Q: What is the target?

A: It is an NYN domain-containing protein from Pseudomonadota, possibly just one domain of it. The binder is a nanobody. The structures and binding effects here are all computed, so treat them as a model's plausible guesses rather than measurements.

Q: These are the starting sequences, each numbered sequentially along its chain, with no antibody numbering scheme.

Target: MAKIDNKPTPTPISTPDEKSPSTVTYRDLAFKSRTLVLADGRNFAVAQGRIQTGDSALIAFLEKHPEFQREFDSAAGA

Starting nanobody: QVQLVESGGGLVQAEGSLRLSCLVSGDIDFHGAMGWYRQAPGKQREFVARIYALGDTDYADSVRGRFTISKDNSKKTLYLQMGSLQPEDTAVYYCRLYYRRSYWGQGTQVTVSS

Predicted complex (target, then binder):
Amino acid sequence: MAKIDNKPTPTPISTPDEKSPSTVTYRDLAFKSRTLVLADGRNFAVAQGRIQTGDSALIAFLEKHPEFQREFDSAAGA
Amino acid sequence: QVQLVESGGGLVQAEGSLRLSCLVSGDIDFHGAMGWYRQAPGKQREFVARIYALGDTDYADSVRGRFTISKDNSKKTLYLQMGSLQPEDTAVYYCRLYYRRSYWGQGTQVTVSS
Repeated sequence: MAKIDNKPTPTPISTPDEKSPSTVTYRDLAFKSRTLVLADGRNFAVAQGRIQTGDSALIAFLEKHPEFQREFDSAAGA
Repeated sequence: QVQLVESGGGLVQAEGSLRLSCLVSGDIDFHGAMGWYRQAPGKQREFVARIYALGDTDYADSVRGRFTISKDNSKKTLYLQMGSLQPEDTAVYYCRLYYRRSYWGQGTQVTVSS
């Protein structure tokens, strides 16, 4: 089954739209924008050098990743 | 032990230029993102500019087009070239290193007189 990118499809990279009470934010130290692909095949977007998530698998991945640093919730604008 | 030491601040006339430097010392990998922040009297510390490890940059709207962030990895030094300075740029400027946790310098004063 071949992949076809159709325009004008909005970016299909799924991000959790909803902030859950347990979401955390990470600063990407290497890239301002990129797509992370986890071992289970799920995609997560880094935008404006940040990624916010409540997903426990992504959190575990980011905590070990040398290019990401956790930000605490009042780091607006930075 | 990580230390960040800013230098290059001072008194400058409006429309003038300054170049700030931030030397990173210590036994860490110098591969993180770095940034400049500033705090004017009576205001919250605000973001000025950031450079990512692979060269992408961000700027606050108030400085875009006037300030340029850059780094020299071999010298472990971050720079901020500030042009077209105005009195509202007067602040203590802080260097930040994003490395597992953030490290901050002690700041360097920039004063722009009219």

Where is the site?

A: It centres on target R27 and D28, in a strand, and the following loop from L29 to S33. Target Q48, G49, E67, Q69, E71 and A78 also line it. Every edit is in the binder and is judged against the template, the best design so far.

Q: The first trial is Y52F/A53M in CDR2. Y52 hydrogen-bonds to target R27 and lies against D28 through K32 and G49. A53 has a backbone hydrogen bond with target L29 and touches A30. Can I order this without worrying about losing binding?

A: Yes, predicted binding holds steady, and the template stays. F52 keeps the packing without the bond to R27, while M53 keeps the backbone bond and adds packing on L29. The ring at 52 may matter more than its hydroxyl.

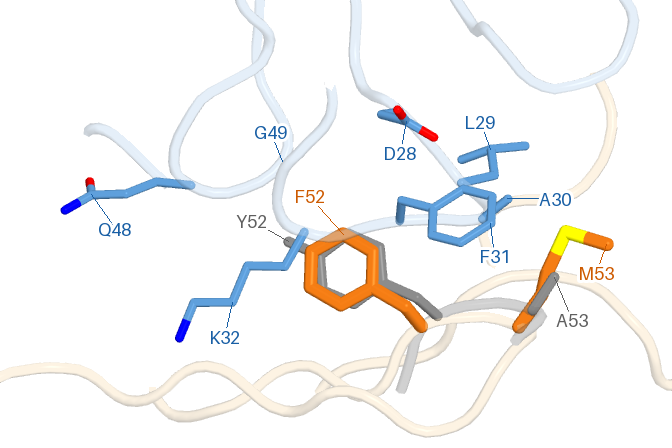
Y52F/A53M beside target D28 through K32, with old side chains gray, new ones orange and target residues blue. Throughout, dashed lines are the polar contacts of just the one model drawn; the description keeps to bonds found in a majority of the models.

Q: Next is Y52D/Y98V. Y52 covers that target loop, and Y98 in CDR3 rests on target L29. Should I expect a boost?

A: No, expect a decline, so the template stays. The model cannot place this variant confidently. Removing two rings probably costs packing surface, though their shares cannot be separated.

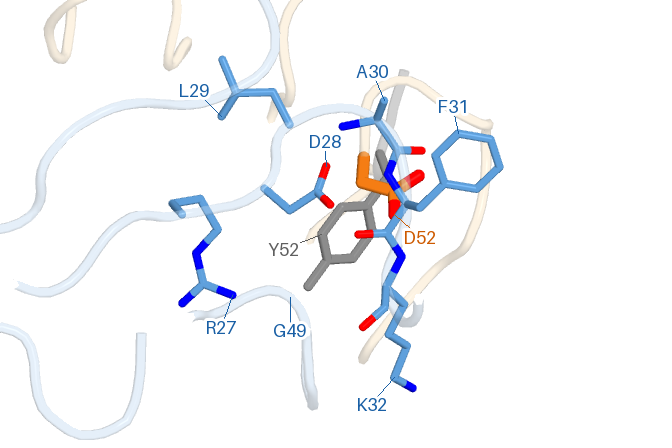
Y52D, overlaid on the template's pose, with target R27 through K32 and G49.

Q: A33 in CDR1 and Y98 both touch target L29. Up, down, or flat: binding after A33L/Y98E?

A: Up, by a large predicted margin, and this becomes the template. L33 reaches target R27 as well as L29, while E98 only grazes L29 and Q69. Elsewhere, binder F47 meets target A78, and R100's backbone replaces S102 in bonding to target Q69. Binder R50 and A53 lose some packing. Leucine plausibly fills space that alanine leaves empty, but this trial cannot divide the credit.

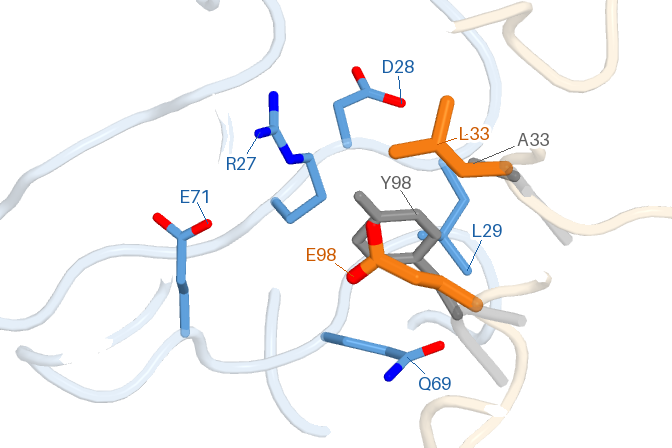
A33L/Y98E with target R27, L29, Q69 and E71.

Q: A53 has its backbone bond with target L29, and R101 in CDR3 brushes target Q69. Can I order A53K/R101K without losing binding?

A: Yes, it should hold steady in the model, and the template is unchanged. K53 forms a salt bridge with target E67, touches A30 and F31, and moves its backbone bond to A30. K101 still brushes Q69. Binder E98 pairs with target R27, but L33 and Y52 lose their contacts with it. Among these and other shifts, gains and losses may cancel.

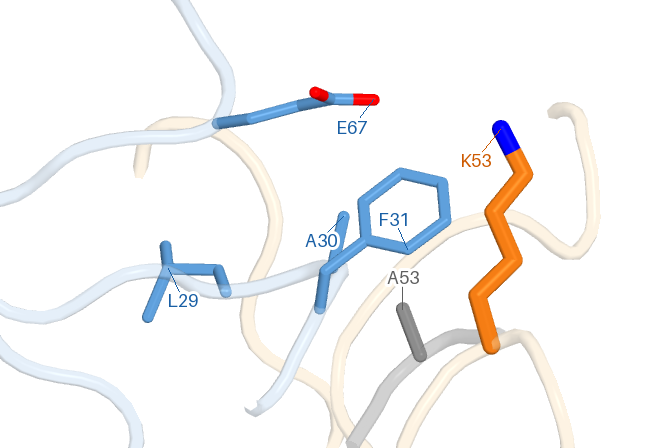
A53K with target L29, A30, F31 and E67.

Q: Y52 bonds to target R27 and covers the loop. L54, also in CDR2, shares a backbone bond with target A30 and leans on F31. Should I expect Y52W/L54F to boost binding?

A: Yes, a boost is predicted, and both edits join the template. W52 gives up R27 but hydrogen-bonds to the backbone of target D28 and F31, while packing along L29 through K32 and G49. F54 keeps the backbone bond and covers both A30 and F31. Binder F47 leaves target A78. The larger rings seem to fit the loop more fully, though either edit could supply the gain.

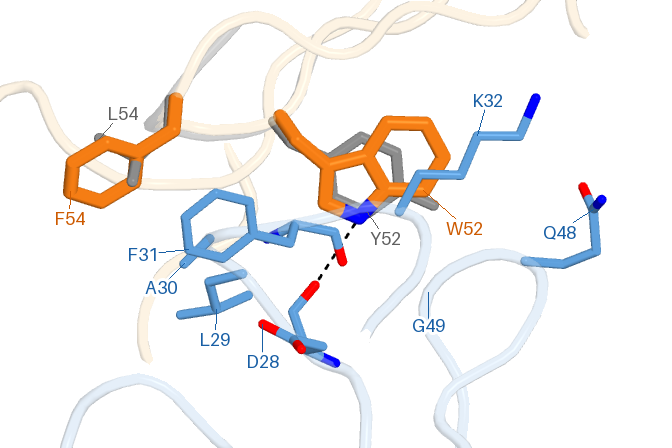
Y52W/L54F with target D28 through K32, Q48 and G49.

Q: E98 now has only glancing contact with target R27, L29 and Q69. Up, down, or flat after E98Y?

A: Flat, by prediction, so E98 stays. The restored tyrosine packs against R27 and L29 to no clear benefit. This suggests that A33L drives the earlier gain from A33L/Y98E, although the background now differs.

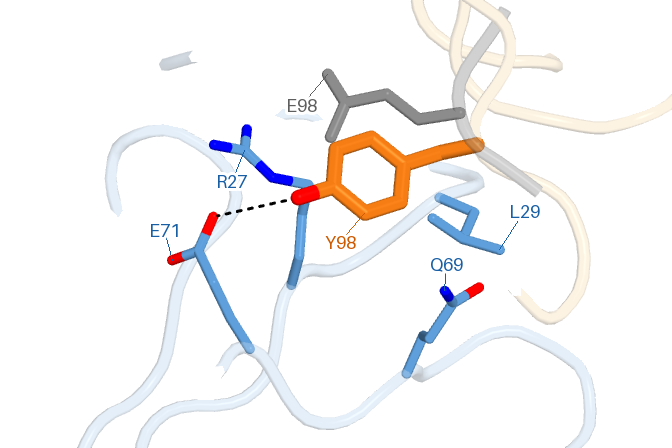
E98Y with target R27, L29, Q69 and E71.

Q: D58 in CDR2 lies against target K32 and forms a salt bridge with it. Is D58E safe to order?

A: Yes, modelled binding holds level, and D58 is retained. E58 makes only faint contact with K32. That exact salt bridge therefore seems dispensable, at least while a negative charge remains nearby.

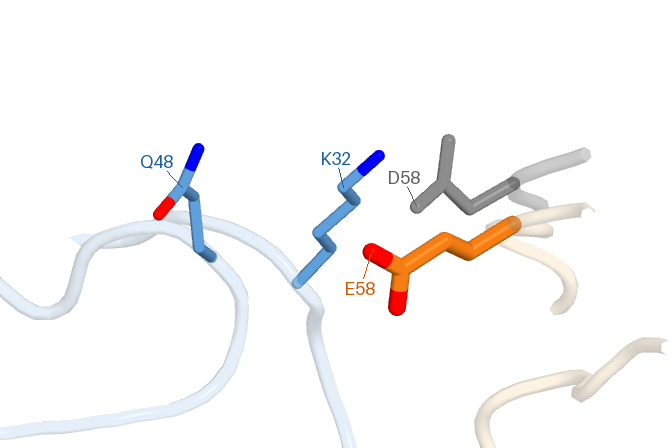
D58E with target K32 and Q48.

Q: R50 in CDR2 sits near target R27, a like charge, and R100 in CDR3 bonds through its backbone to target Q69. Should I expect a boost from R50E/R100T?

A: No, expect a steep decline, and the template stands. E50 does form a salt bridge with R27, while T100 loses the bond and hardly reaches Q69. Either edit could be responsible, so an attractive new charge pair is no guarantee of a better design.

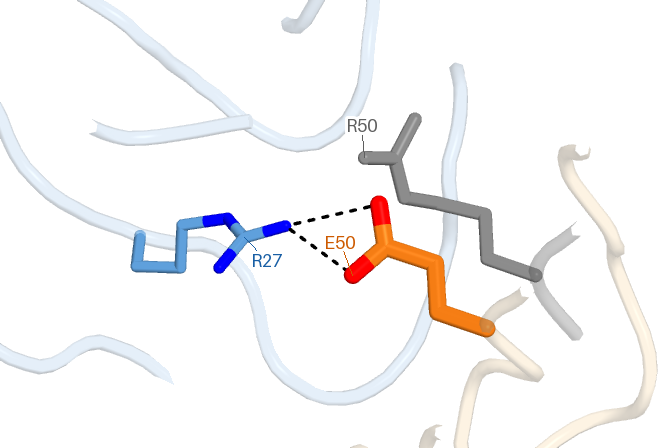
R50E with target R27.

Q: Back at D58, which pairs with target K32: up, down, or flat after D58Y?

A: Down in the prediction, so D58 stays. Y58 still packs on K32 but cannot form a salt bridge. Since glutamate is tolerated, the cost probably comes from losing the charge, adding a bulky ring, or both.

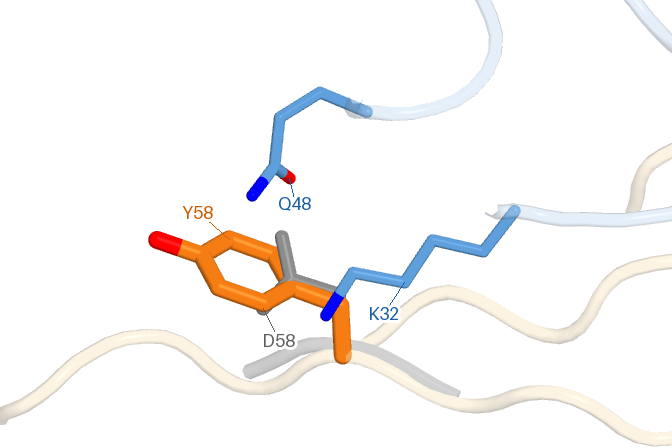
D58Y with target K32 and Q48.

Q: R100F changes only the residue whose backbone bonds to target Q69. Can I order it without worry?

A: No, predicted binding drops, and R100 is kept. F100 loses the bond and just skims Q69. Phenylalanine has the same backbone atoms, so the side chain may influence how CDR3 sits.

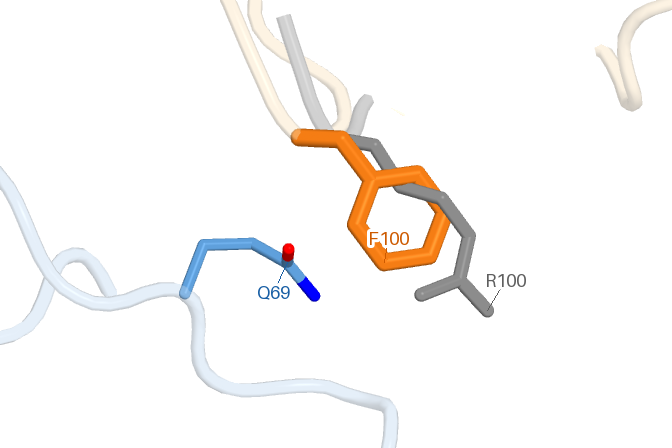
R100F with target Q69.

Q: F54 bonds to target A30 and packs on A30 and F31. D56 in CDR2 touches target K32 and hydrogen-bonds to its backbone. Should I expect F54W/D56L to help?

A: No, a large decline is predicted, with no reliable placement, and the template stays. Leucine cannot make aspartate's side-chain hydrogen bond, and tryptophan may be too big at 54. Either could explain it.

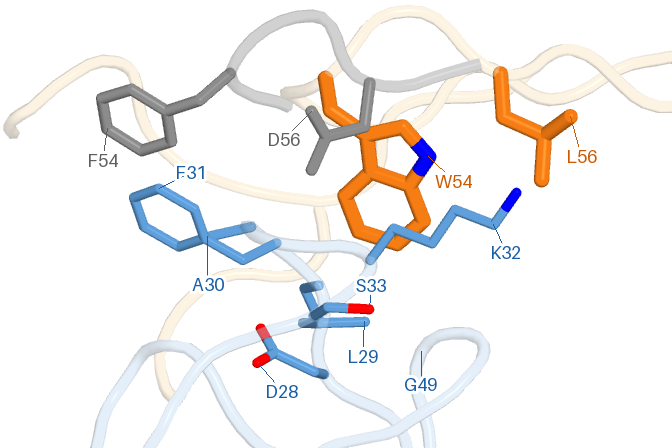
F54W/D56L with target D28 through S33 and G49.

Q: W52 spans the target loop and bonds to the backbone of D28 and F31. Up, down, or flat after W52M?

A: Far down, the model predicts, and it finds no convincing binding position. W52 stays. Methionine is hydrophobic but lacks the broad flat face and the ring NH, so hydrophobicity alone appears insufficient here.

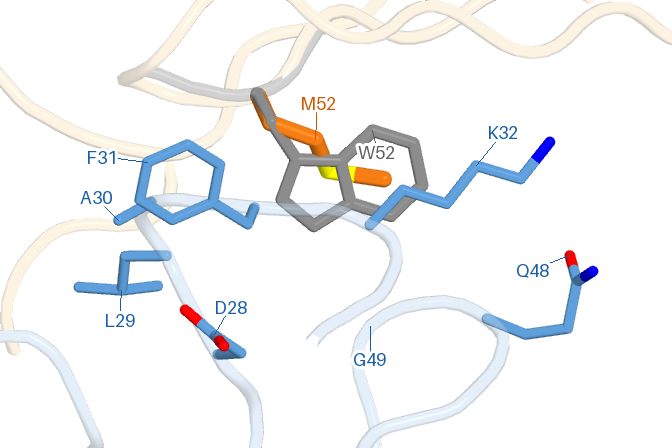
W52M, overlaid on the template's pose, with target D28 through K32, Q48 and G49.

Q: R50 is close to the positive charge of target R27. Can I order R50Q without losing binding?

A: No, binding is predicted to fall, so R50 remains. Q50 has no lasting target contact, while binder R96 comes near target R27 and E98 settles on L29. These contacts do not explain the loss, but both designs that replace R50 fare worse.

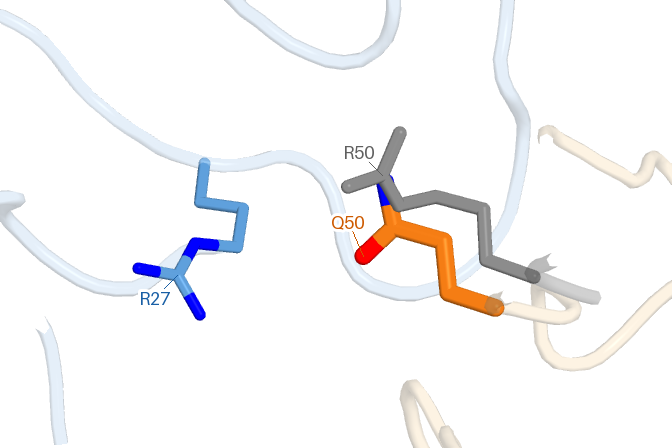
R50Q with target R27.

Q: L33 packs on target R27 and L29, and Y99 in CDR3 lightly touches target L29 and Q69. Should I expect a boost from L33Q/Y99G?

A: No, expect a sharp decline, leaving the template as it is. Q33 hydrogen-bonds to R27 and still touches L29, G99's backbone bonds to Q69, and binder A53 regains target A30. The new bonds may not repay the lost hydrophobic packing, or glycine may loosen CDR3.

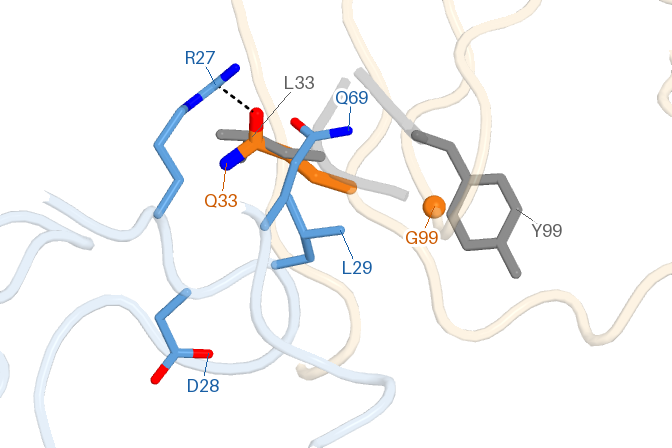
L33Q/Y99G with target R27, D28, L29 and Q69.

Q: R100 bonds to target Q69, and R101 grazes it. Up, down, or flat after R100Y/R101F?

A: Down, as modelled, and neither edit is kept. Y100 loses the bond and F101 has no stable contact. Binder H31 gains a hydrogen bond to target E67, but L33 slips off target R27 and binder R96 approaches that like charge. Every replacement for R100 loses the Q69 bond, which may contribute to each decline.

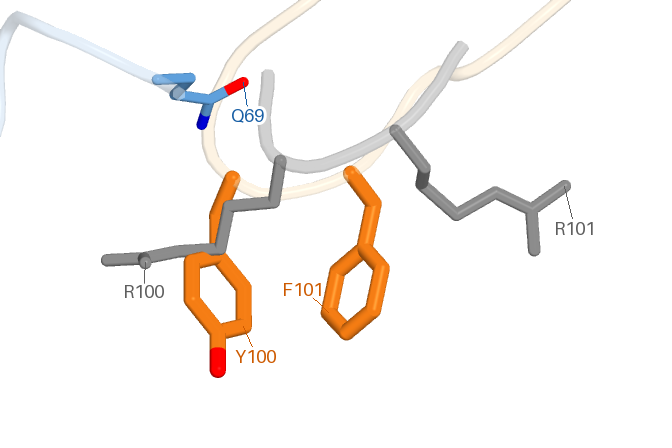
R100Y/R101F with target Q69.

Q: L33 rests on target R27 and L29, and D56 bonds to the backbone of target K32. Can I safely order L33F/D56S?

A: No, predicted binding drops heavily and the placement becomes uncertain, so the template stays. Phenylalanine may crowd leucine's space, or serine may be too short to replace D56. Both variants lacking D56 fare badly, but each carries another edit.

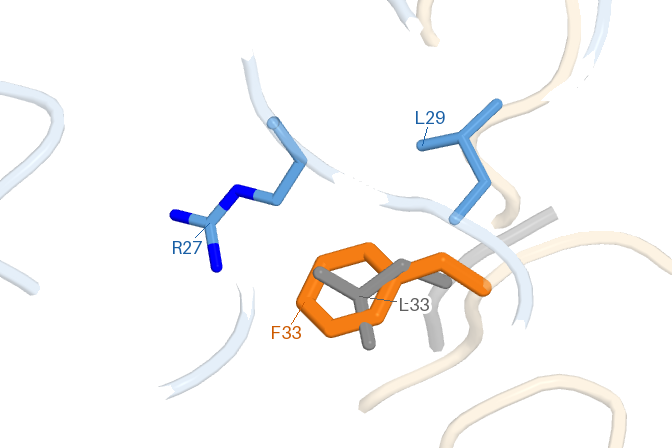
L33F with target R27 and L29.

Q: S102 in CDR3 has no steady target contact in this template. Should I expect S102A to boost binding?

A: No, expect no change, and S102 stays. A102 makes no steady contact either, so the hydroxyl probably adds little here.

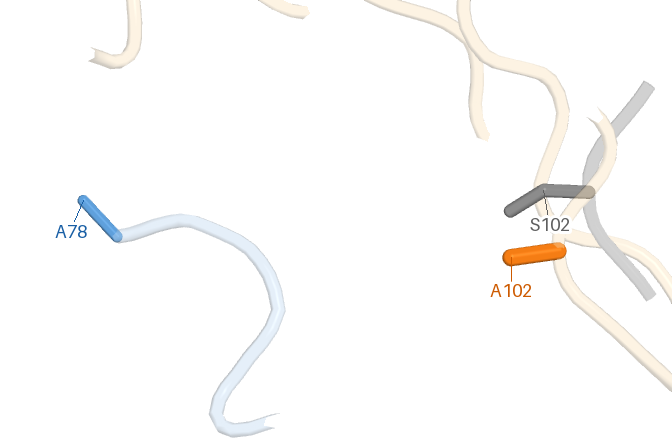
S102A with target A78.

Q: H31 in CDR1 also has no consistent target contact. Up, down, or flat after H31K?

A: Up in the prediction, and it enters the template. Binder K31 only grazes target L29, so direct contacts do not account for the gain.

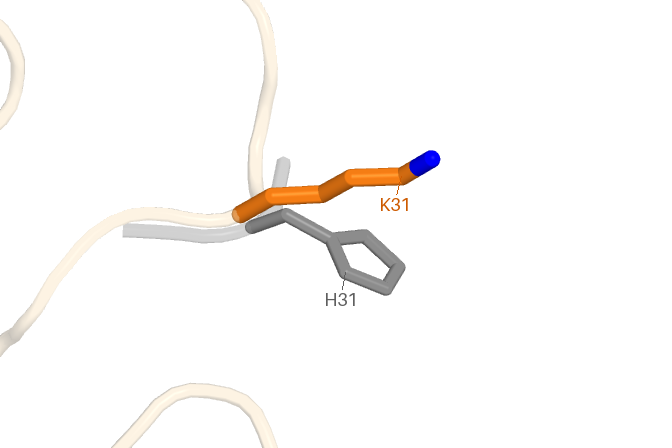
H31K, with no target residue near enough to be drawn.

Q: D58 still has its salt bridge with target K32. Can I order D58W without losing binding?

A: No, a large drop is predicted, with no trustworthy pose, so D58 stays. Glutamate is level, tyrosine worse and tryptophan far worse, which suggests that this spot prefers an acid and tolerates bulk poorly.

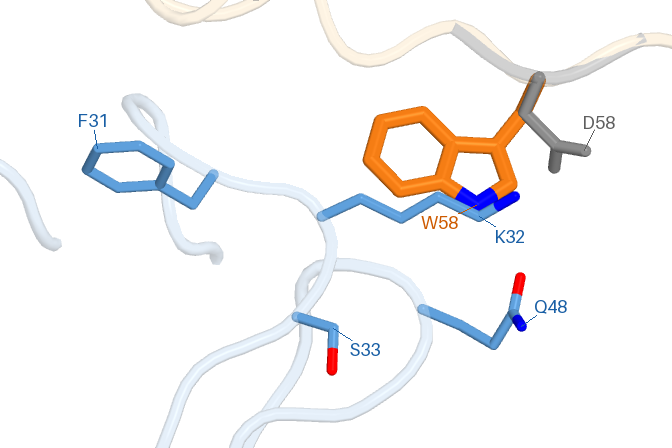
D58W, overlaid on the template's pose, with target F31, K32, S33 and Q48.

Q: Which design is best overall?

A: The one carrying H31K/A33L/Y52W/L54F/Y98E. Its predicted binding is far better than the start's, though the modelled interface is only moderately confident. In this model, binder E98 forms a salt bridge with target R27 while lying near the like-charged E71, and binder Y99 packs on target L29.

Final nanobody: QVQLVESGGGLVQAEGSLRLSCLVSGDIDFKGLMGWYRQAPGKQREFVARIWAFGDTDYADSVRGRFTISKDNSKKTLYLQMGSLQPEDTAVYYCRLEYRRSYWGQGTQVTVSS

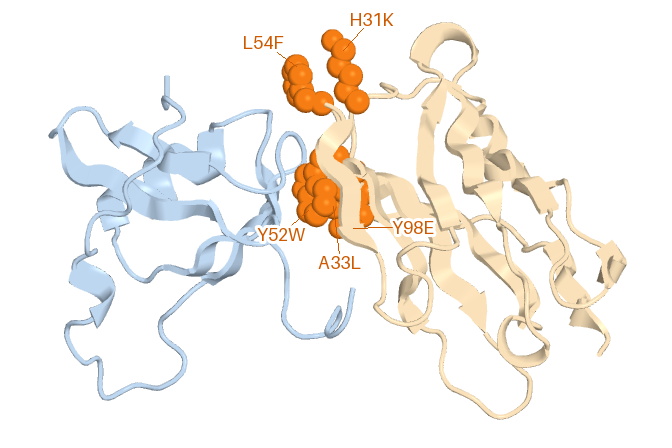
The whole final complex, target pale blue and binder pale orange, with side chains that differ from the start as orange spheres.

Q: What does this target want from a binder?

A: The predictions favor a CDR2 fitted closely to the target's D28 to K32 stretch. That means an aromatic ring at binder position 52, best as tryptophan together with F54, and backbone hydrogen bonds from 53 and 54 to target L29 and A30. They favor an acid at 58 facing target K32, and probably D56 bonding to its backbone.

Outside CDR2, they favor leucine at 33 against target R27 and L29, R100 with its backbone bond to target Q69, and lysine at 31 for reasons that remain unclear. Binder positions 53, 98 and 102 appear more forgiving.

The predictions argue against non-aromatic residues at 52, rings at 58 or 100, and replacing R50 merely because it faces a like charge. New salt bridges and hydrogen bonds do not reliably improve predicted binding when existing contacts are given up to make them.